User: The target is adenylate kinase isoenzyme 6 homolog, from Dikarya.

Target sequence: MPSVTRSDPNIIITGTPGVGKSTHCEALASKTGLHHLNINDVVKKHSIGEASNDGNDPNTKIVDEDRLLDVIENDLEDGGQIIDWHACDLFPPRQIDLVAVIRCDNQILYDRLKARGYGEKKLQENLDCEIMEVLVQEARDAYEGEMVVELRSEKAEDVDGNVERIEEWIRSWKRDNGKEGGVEAKGEGGKKDEDDPMFLHG

Starting minibinder: SIRERAEEFLAELRRRGRIIDVNGDDGDPGEDAFFYALLARLFRRKVNPILDANEELDEETEAIIEGYIEKFARIIRAR

Computed backbone of the complex, before any changes:
Amino acid sequence: MPSVTRSDPNIIITGTPGVGKSTHCEALASKTGLHHLNINDVVKKHSIGEASNDGNDPNTKIVDEDRLLDVIENDLEDGGQIIDWHACDLFPPRQIDLVAVIRCDNQILYDRLKARGYGEKKLQENLDCEIMEVLVQEARDAYEGEMVVELRSEKAEDVDGNVERIEEWIRSWKRDNGKEGGVEAKGEGGKKDEDDPMFLHG
Amino acid sequence: SIRERAEEFLAELRRRGRIIDVNGDDGDPGEDAFFYALLARLFRRKVNPILDANEELDEETEAIIEGYIEKFARIIRAR
């Protein structure tokens, strides 16, 4: 049976604008050294896509999905990507290891979107999507249910707790896929990790 | 076929749900992205069970699916 060749997982962090998606990505990247792959930045940097031509907003782009996947293909093969985007169902399931959907209380989300200066129409539509669980359901339709987690983020300390949970998951993923190489590969006792994999960790 | 039309209609709604605002902070979604994302979800919920339950569609079922396409197209136009 082929094993996963990447040494670090690829993780999607998604959510309605305002829930704290990018904050989680930044914190996770800072603590783990994994790469914050901001998809909208990739689209802008590589000029991916076409102007929306429905006449509503000349500043919007329809993303060329094949081109986007081509541009990030090597990053996903290398692994260790924290994929930051408001959509999650584009990426090949075989290259994704975890999908974290960040959730937020409706009133807090409303206040955050209003503070961002969203017009009433955009604000209400984004809030409706959160209420209707659109992104959670898209994630559960696109990926195996075991890969999808919902994480609530309503207070600043929730980010730290959520990131810690993802870090724990990363460690478990590495053990399950034989990628905990630093500890296992060094099985020489007496190193800085000191012997036992630490049932002594109290 | 009506199946192909429904699948193409859904694919277009999903594409529009992925639009971005190139001038927005942190690459915000485009103005209408989540409107289309919600419509795609609703259309899929109405139409995909019908398509999944019927390998071959009779005239009555095709008319129902066409009715959904027209209904959702009207919602978009009324925007």

Model: Every structure and outcome here is a computed prediction, with no binding measurements behind it.

User: The first step is Arg16→Lys. In the binder's first helix, Arg16 forms a salt bridge with target Asp54. How does the edit affect the favorability of binding?

Model: It is predicted to be essentially unaffected, so Arg16 stays. Lysine rests against target Asp54 and keeps the salt bridge, suggesting that either positive side chain serves.

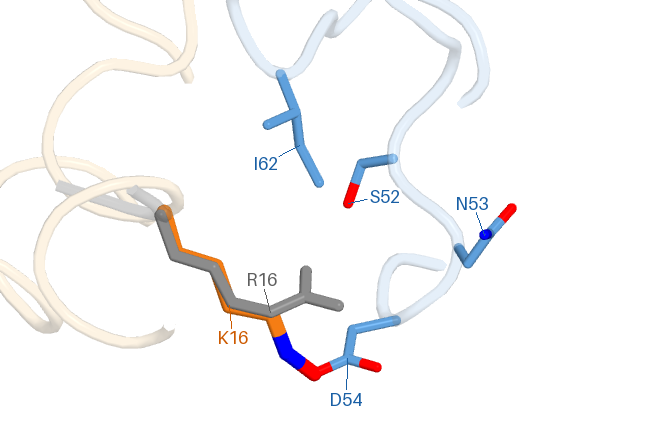
Arg16→Lys, with the old side chain gray, the new one orange, and target residues including Asp54 and Ile62 blue. Each close-up shows one of several predicted models, with close polar atoms joined by dashes; only those that persist from model to model count as bonds in the text.

User: Binder loop residue Arg18 lies against target Trp85 and Ala87 and pairs with Glu65 and Asp89. Is Arg18→Met likely to hurt the interaction?

Model: Yes, it is predicted to hurt, and Arg18 stays. The variant has no reliably placed structure, so its contacts are unknown. Removing a positive charge beside two acidic residues is a plausible cause.

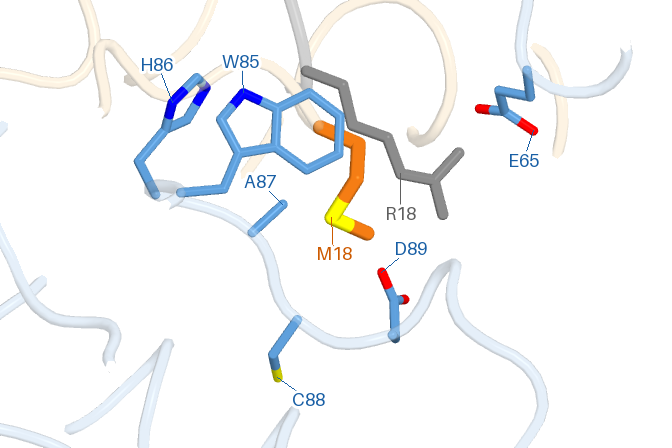
Arg18→Met laid onto the earlier design's pose, near target Glu65, Trp85 and Asp89.

User: Ile19, on the binder's strand, touches target Lys61 and Ile62. What would you anticipate from Ile19→Thr?

Model: A large predicted improvement, making this the working design. Threonine keeps those contacts and adds target Thr60. Nearby, binder Arg18 gains a backbone hydrogen bond with target Val63, and binder Ile20 reaches target Lys44. A less bulky side chain may let the strand settle better.

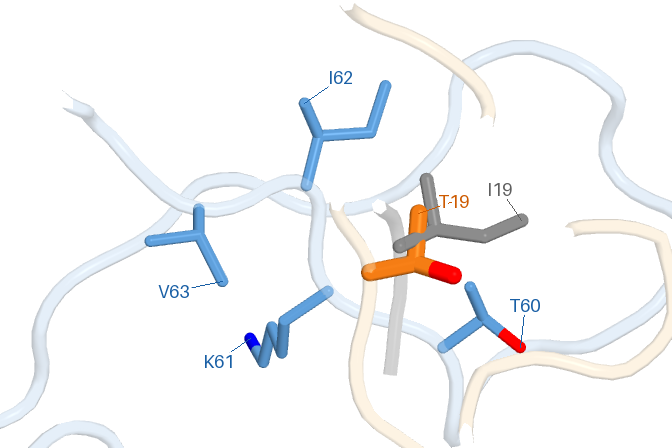
Ile19→Thr beside target Thr60, Lys61, Ile62 and Val63.

User: Binder Arg18 now has that backbone bond as well as its salt bridges. With Arg18→Val, would binding get stronger?

Model: No, it is predicted to weaken, so the edit is dropped. Valine keeps the backbone bond and touches target Val63, Glu65 and Trp85, but cannot form salt bridges. As with methionine, the missing charge probably matters.

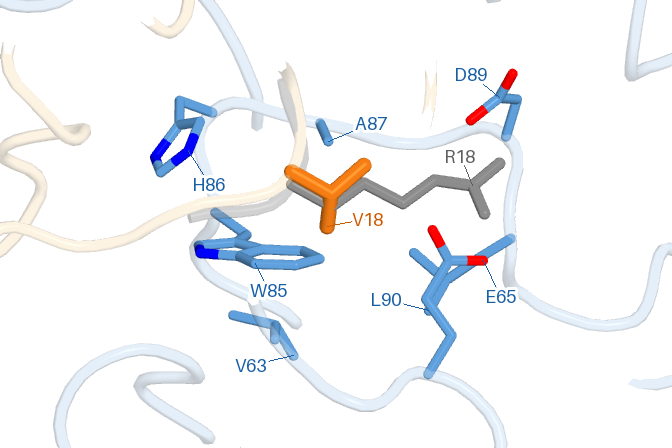
Arg18→Val among target Val63, Glu65, Trp85 and Asp89.

User: The binder's strand residue Asp21 sits near the like-charged target Asp57. Its loop neighbor Val22 touches target Asn59 and Lys61, bonding to the Asn59 backbone. Does Asp21→Ala + Val22→Glu weaken the interaction?

Model: No, the modelled interaction is about the same, and neither edit is kept. Ala21 makes little contact, while Glu22 preserves valine's packing and backbone bond. Removing the apparent repulsion brings no net benefit in this pair.

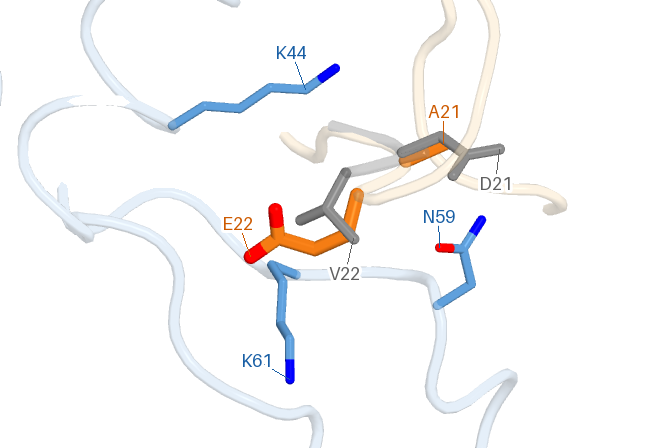
Asp21→Ala + Val22→Glu near target Lys44, Asn59 and Lys61.

User: What's the verdict on Val22→Leu + Phe34→Tyr? Binder Val22 has the same contacts, and Phe34, in the second helix, nestles among target Thr16, Pro17, His86, Asn126, Cys129 and Leu135.

Model: Unfavorable: predicted binding is weaker, and the pair is dropped. Leu22 behaves much like valine, while Tyr34 loses target His86 and Leu135. The added hydroxyl may fit this pocket poorly, though neither edit is assessed alone.

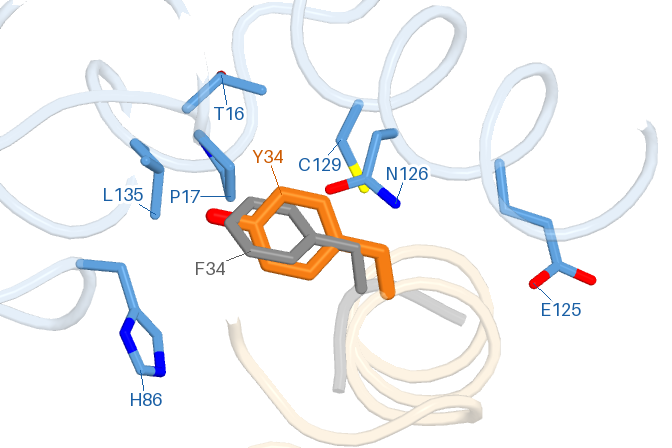
Phe34→Tyr among target Pro17, His86, Asn126, Cys129 and Leu135.

User: Binder Thr19 touches target Thr60, Lys61 and Ile62. What does Thr19→Met do to the favorability of binding?

Model: It is computed to be about unchanged, so the working design stands. Methionine loses target Lys61, while its backbone bonds to target His86. Since this long, flexible chain is tolerated, isoleucine's drawback may be bulk branching close to the backbone.

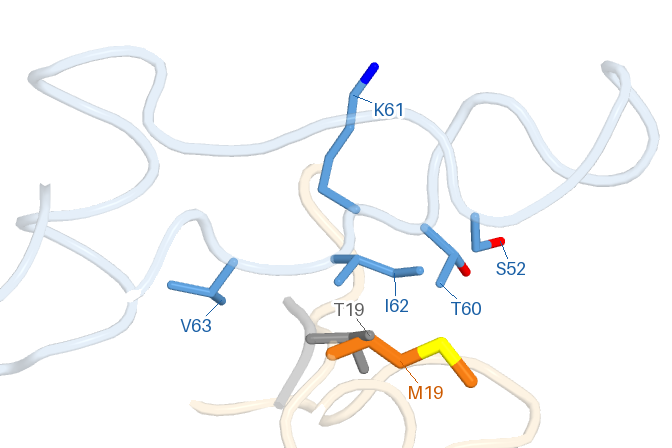
Thr19→Met beside target Thr60, Lys61 and Ile62.

User: Binder loop residue Asp28 forms a salt bridge with target Arg116 and a hydrogen bond with Tyr118. Is Asp28→His likely to hurt?

Model: Yes, the prediction is that it hurts, and Asp28 stays. Histidine loses both interactions and only grazes target Asn40. A mostly neutral ring is probably a poor substitute for a carboxylate beside this basic patch.

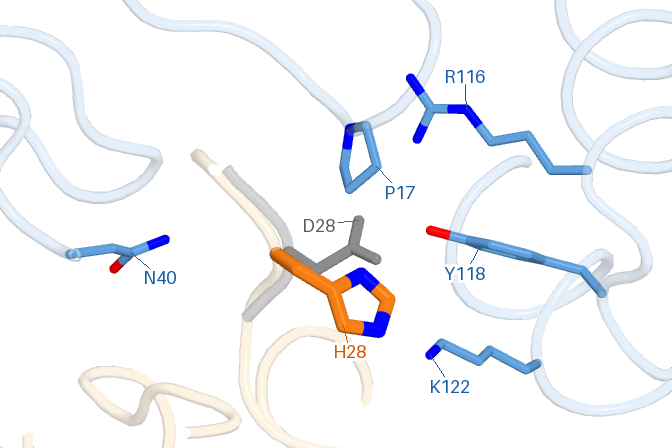
Asp28→His near target Asn40, Arg116, Tyr118 and Lys122.

User: On the binder's strand, Ile20 touches target Asn40, Val43 and Lys44 and bonds to the Lys61 backbone. On its second helix, Leu38 meets target Met132. What would you expect from Ile20→Ser + Leu38→Glu?

Model: A decline in predicted binding, so both are discarded. Ser20 keeps the backbone bond and target Val43, and hydrogen-bonds to Asn40, but loses Lys44. Glu38 hardly reaches target Met132. Both edits give up hydrophobic surface, and either could be responsible.

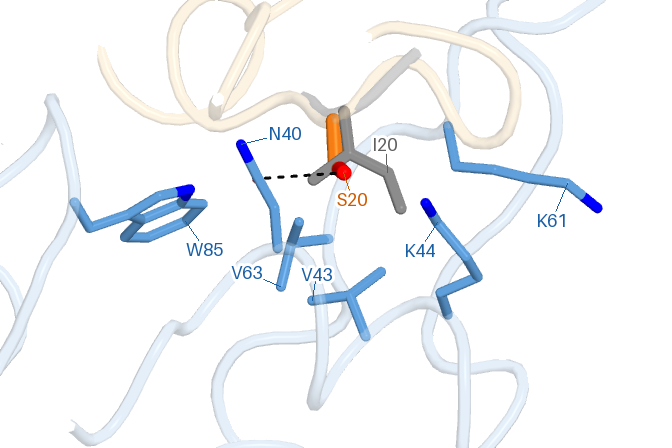
Ile20→Ser among target Asn40, Val43, Lys44 and Lys61.

User: Binder Asp28 still engages target Arg116 and Tyr118. If the binder carried Asp28→Phe, would binding get stronger?

Model: No, it is predicted to weaken greatly, and the edit is dropped. Phenylalanine leans on target Tyr118, but the salt bridge and hydrogen bond are gone. Ring packing apparently cannot replace negative charge here.

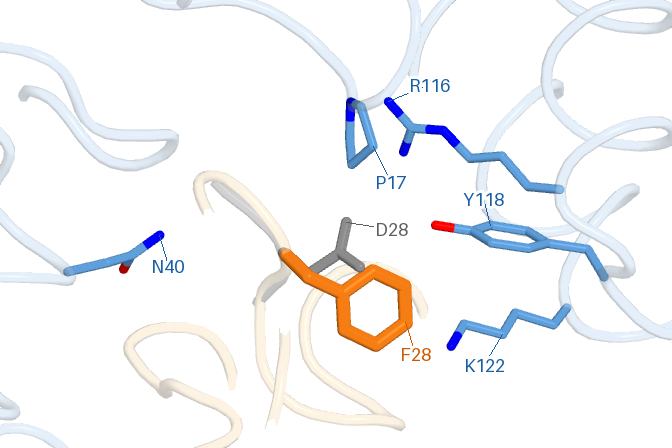
Asp28→Phe near target Arg116, Tyr118 and Lys122.

User: Binder Thr19 still lies along target Thr60, Lys61 and Ile62. Does Thr19→Ala weaken the interaction?

Model: No, the modelled interaction tightens, and Ala19 joins the working design. Alanine packs only against target Ile62, but its backbone bonds to target His86, and binder Ile20 gains target Trp85. Methionine makes that bond too, so being both small and unbranched may be what helps.

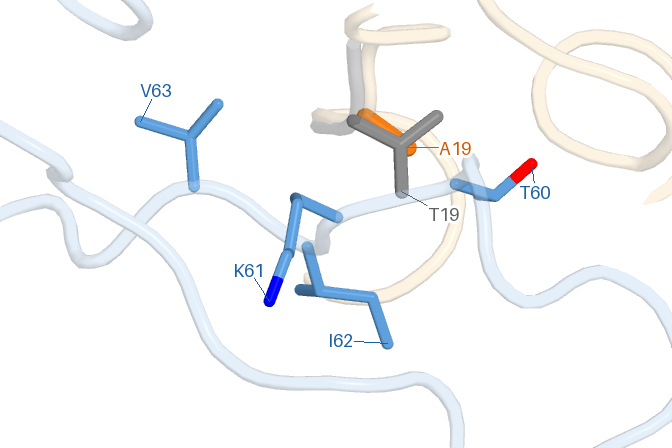
Thr19→Ala beside target Thr60, Lys61 and Ile62.

User: Binder Leu38 rests on target Met132. What's the verdict on Leu38→Tyr?

Model: Unfavorable: computed binding is weaker, so Leu38 stays. Tyrosine touches both target Met132 and Val134, so local contacts don't explain the decline. Farther off, binder Arg18 loses its backbone bond to target Val63, and binder Asp28 trades target Lys122 for Arg116 and Tyr118. The larger ring may shift how the binder sits.

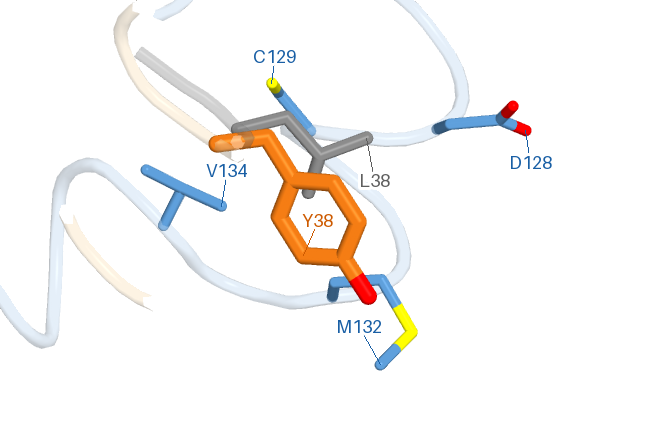
Leu38→Tyr near target Met132 and Val134.

User: Binder loop residue Asn23 touches and hydrogen-bonds to target Asn59. How does Asn23→Ile affect the favorability of binding?

Model: It goes down in the prediction, and Asn23 stays. Isoleucine still touches target Asn59, but its side chain cannot hydrogen-bond, a likely cause. The backbone bond between binder Arg18 and target Val63 also disappears.

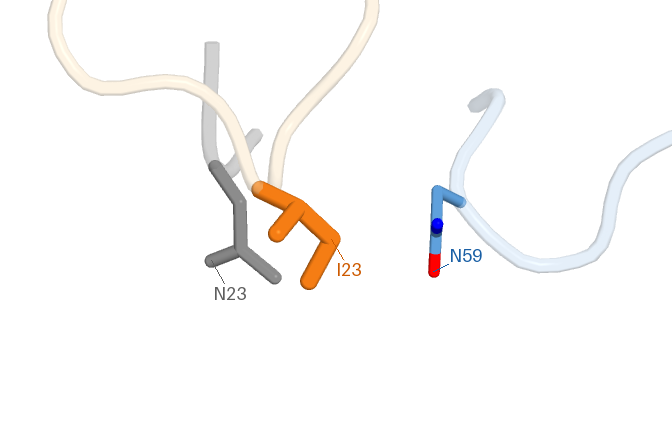
Asn23→Ile beside target Asn59.

User: Binder loop residue Gly27 only brushes target Pro17, Asn40 and His86, while binder Phe34 fills its pocket around target Cys129. Is Gly27→Asp + Phe34→Met likely to hurt?

Model: No, it is predicted to help, and both edits enter the working design. Asp27 forms salt bridges with target Lys21 and Arg116, touches Pro17 and hydrogen-bonds to the Gly18 backbone. Binder Asp26 also gains target Asn38. Met34 keeps target Pro17, His86, Asn126 and Cys129 but loses Thr16 and Leu135. The new charge pairing is a plausible reason, though the edits' contributions cannot be separated.

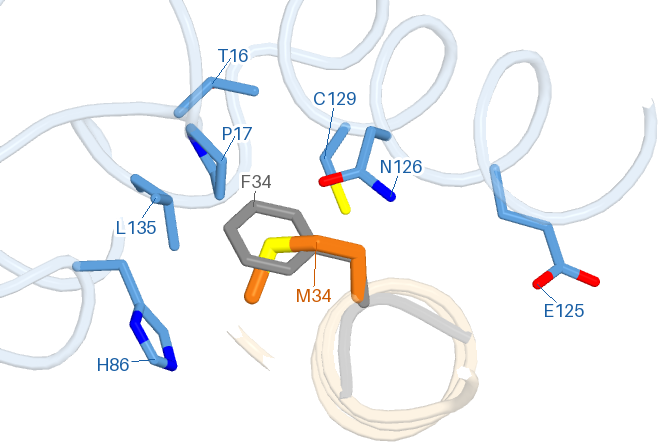
Phe34→Met among target Pro17, His86, Asn126 and Cys129.

User: With binder Asp27 paired to target Lys21 and Arg116, what would you anticipate from Asp27→Arg?

Model: A predicted decline, so Asp27 stays. Arginine touches and hydrogen-bonds to target Ser22 instead, and binder Asp26 loses its bonds to target Ser22 and Asn38. The basic site probably repels the reversed charge.

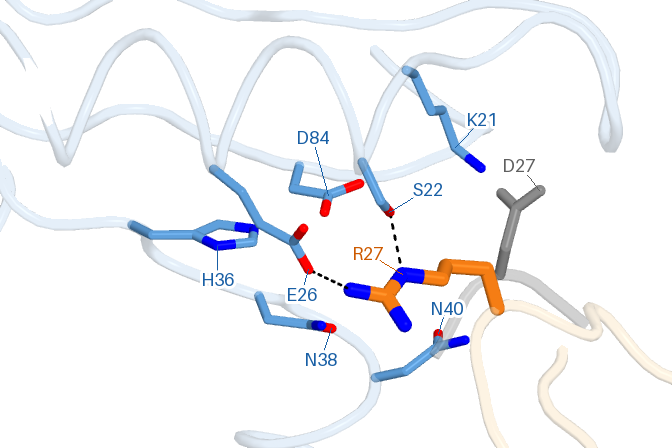
Asp27→Arg near target Lys21, Ser22 and Asn38.

User: Binder Ile20 touches target Asn40, Val43, Lys44 and Trp85. Arg41, on the binder's second helix, touches target Val134 and Gln137 and pairs with Glu138 and Asp141. Would Ile20→Val + Arg41→Ala strengthen binding?

Model: No, predicted binding stays about the same, and this step is not carried forward. Val20 loses only target Lys44, while Ala41 retains only target Val134. Valine seems to preserve enough hydrophobic packing. Arg41's salt bridges look dispensable here, perhaps offset by new hydrogen bonds, such as one from binder Arg45 to the target Met132 backbone.

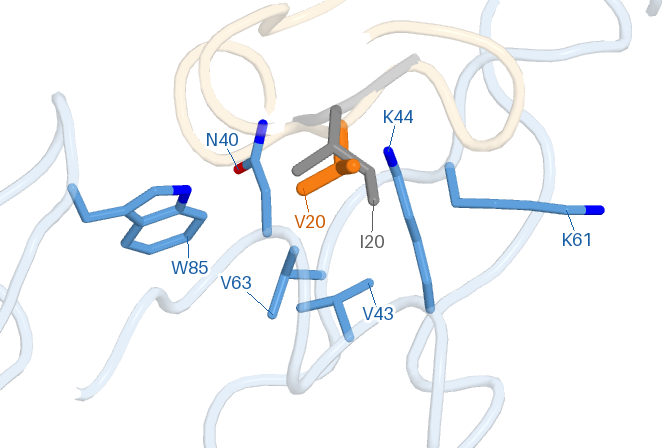
Ile20→Val among target Asn40, Val43, Lys44 and Trp85.

User: Which design ranks best overall?

Model: The one carrying Ile19→Ala + Gly27→Asp + Phe34→Met. It ranks far above the start in predicted binding, and its interface is modelled with confidence.

Its sequence: SIRERAEEFLAELRRRGRAIDVNGDDDDPGEDAMFYALLARLFRRKVNPILDANEELDEETEAIIEGYIEKFARIIRAR

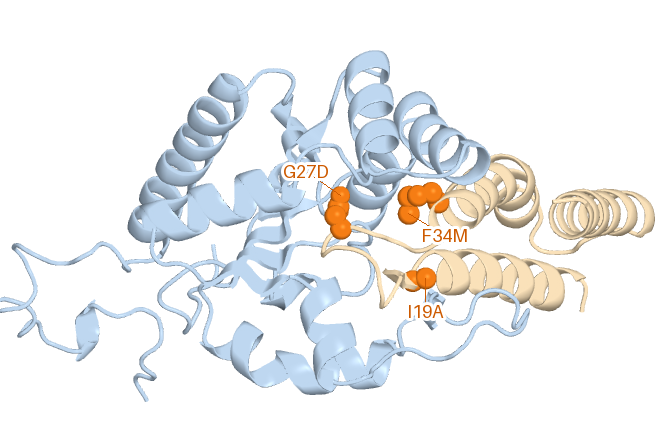
The final complex, with the target pale blue, the binder pale orange and the side chains that differ from the start as orange spheres.

User: What does this target want from a binder?

Model: The predictions favor a binder segment, positions 18 to 22, whose backbone pairs with target Asn59, Lys61 and Val63. At binder position 19, alanine does best, threonine and methionine follow, and isoleucine trails far behind.

They also favor matched polar partners: arginine at binder position 18 for target Glu65 and Asp89, asparagine at 23 for target Asn59, and aspartates at 27 and 28 for target Lys21, Arg116 and Lys122. Hydrophobic packing comes from isoleucine or perhaps valine at binder position 20, methionine or phenylalanine at 34, and leucine at 38, though the evidence at 20 and 34 rests on paired edits. Binder position 16 accepts lysine, and 21, 22 and 41 appear tolerant in the combinations tried.

In the binder, the predictions argue against uncharged side chains at 18, isoleucine at 19 or 23, positive charge at 27, tyrosine at 38 and rings at 28, especially phenylalanine. Serine at 20, tyrosine at 34 and glutamate at 38 are also suspect, though each appears only as part of a pair.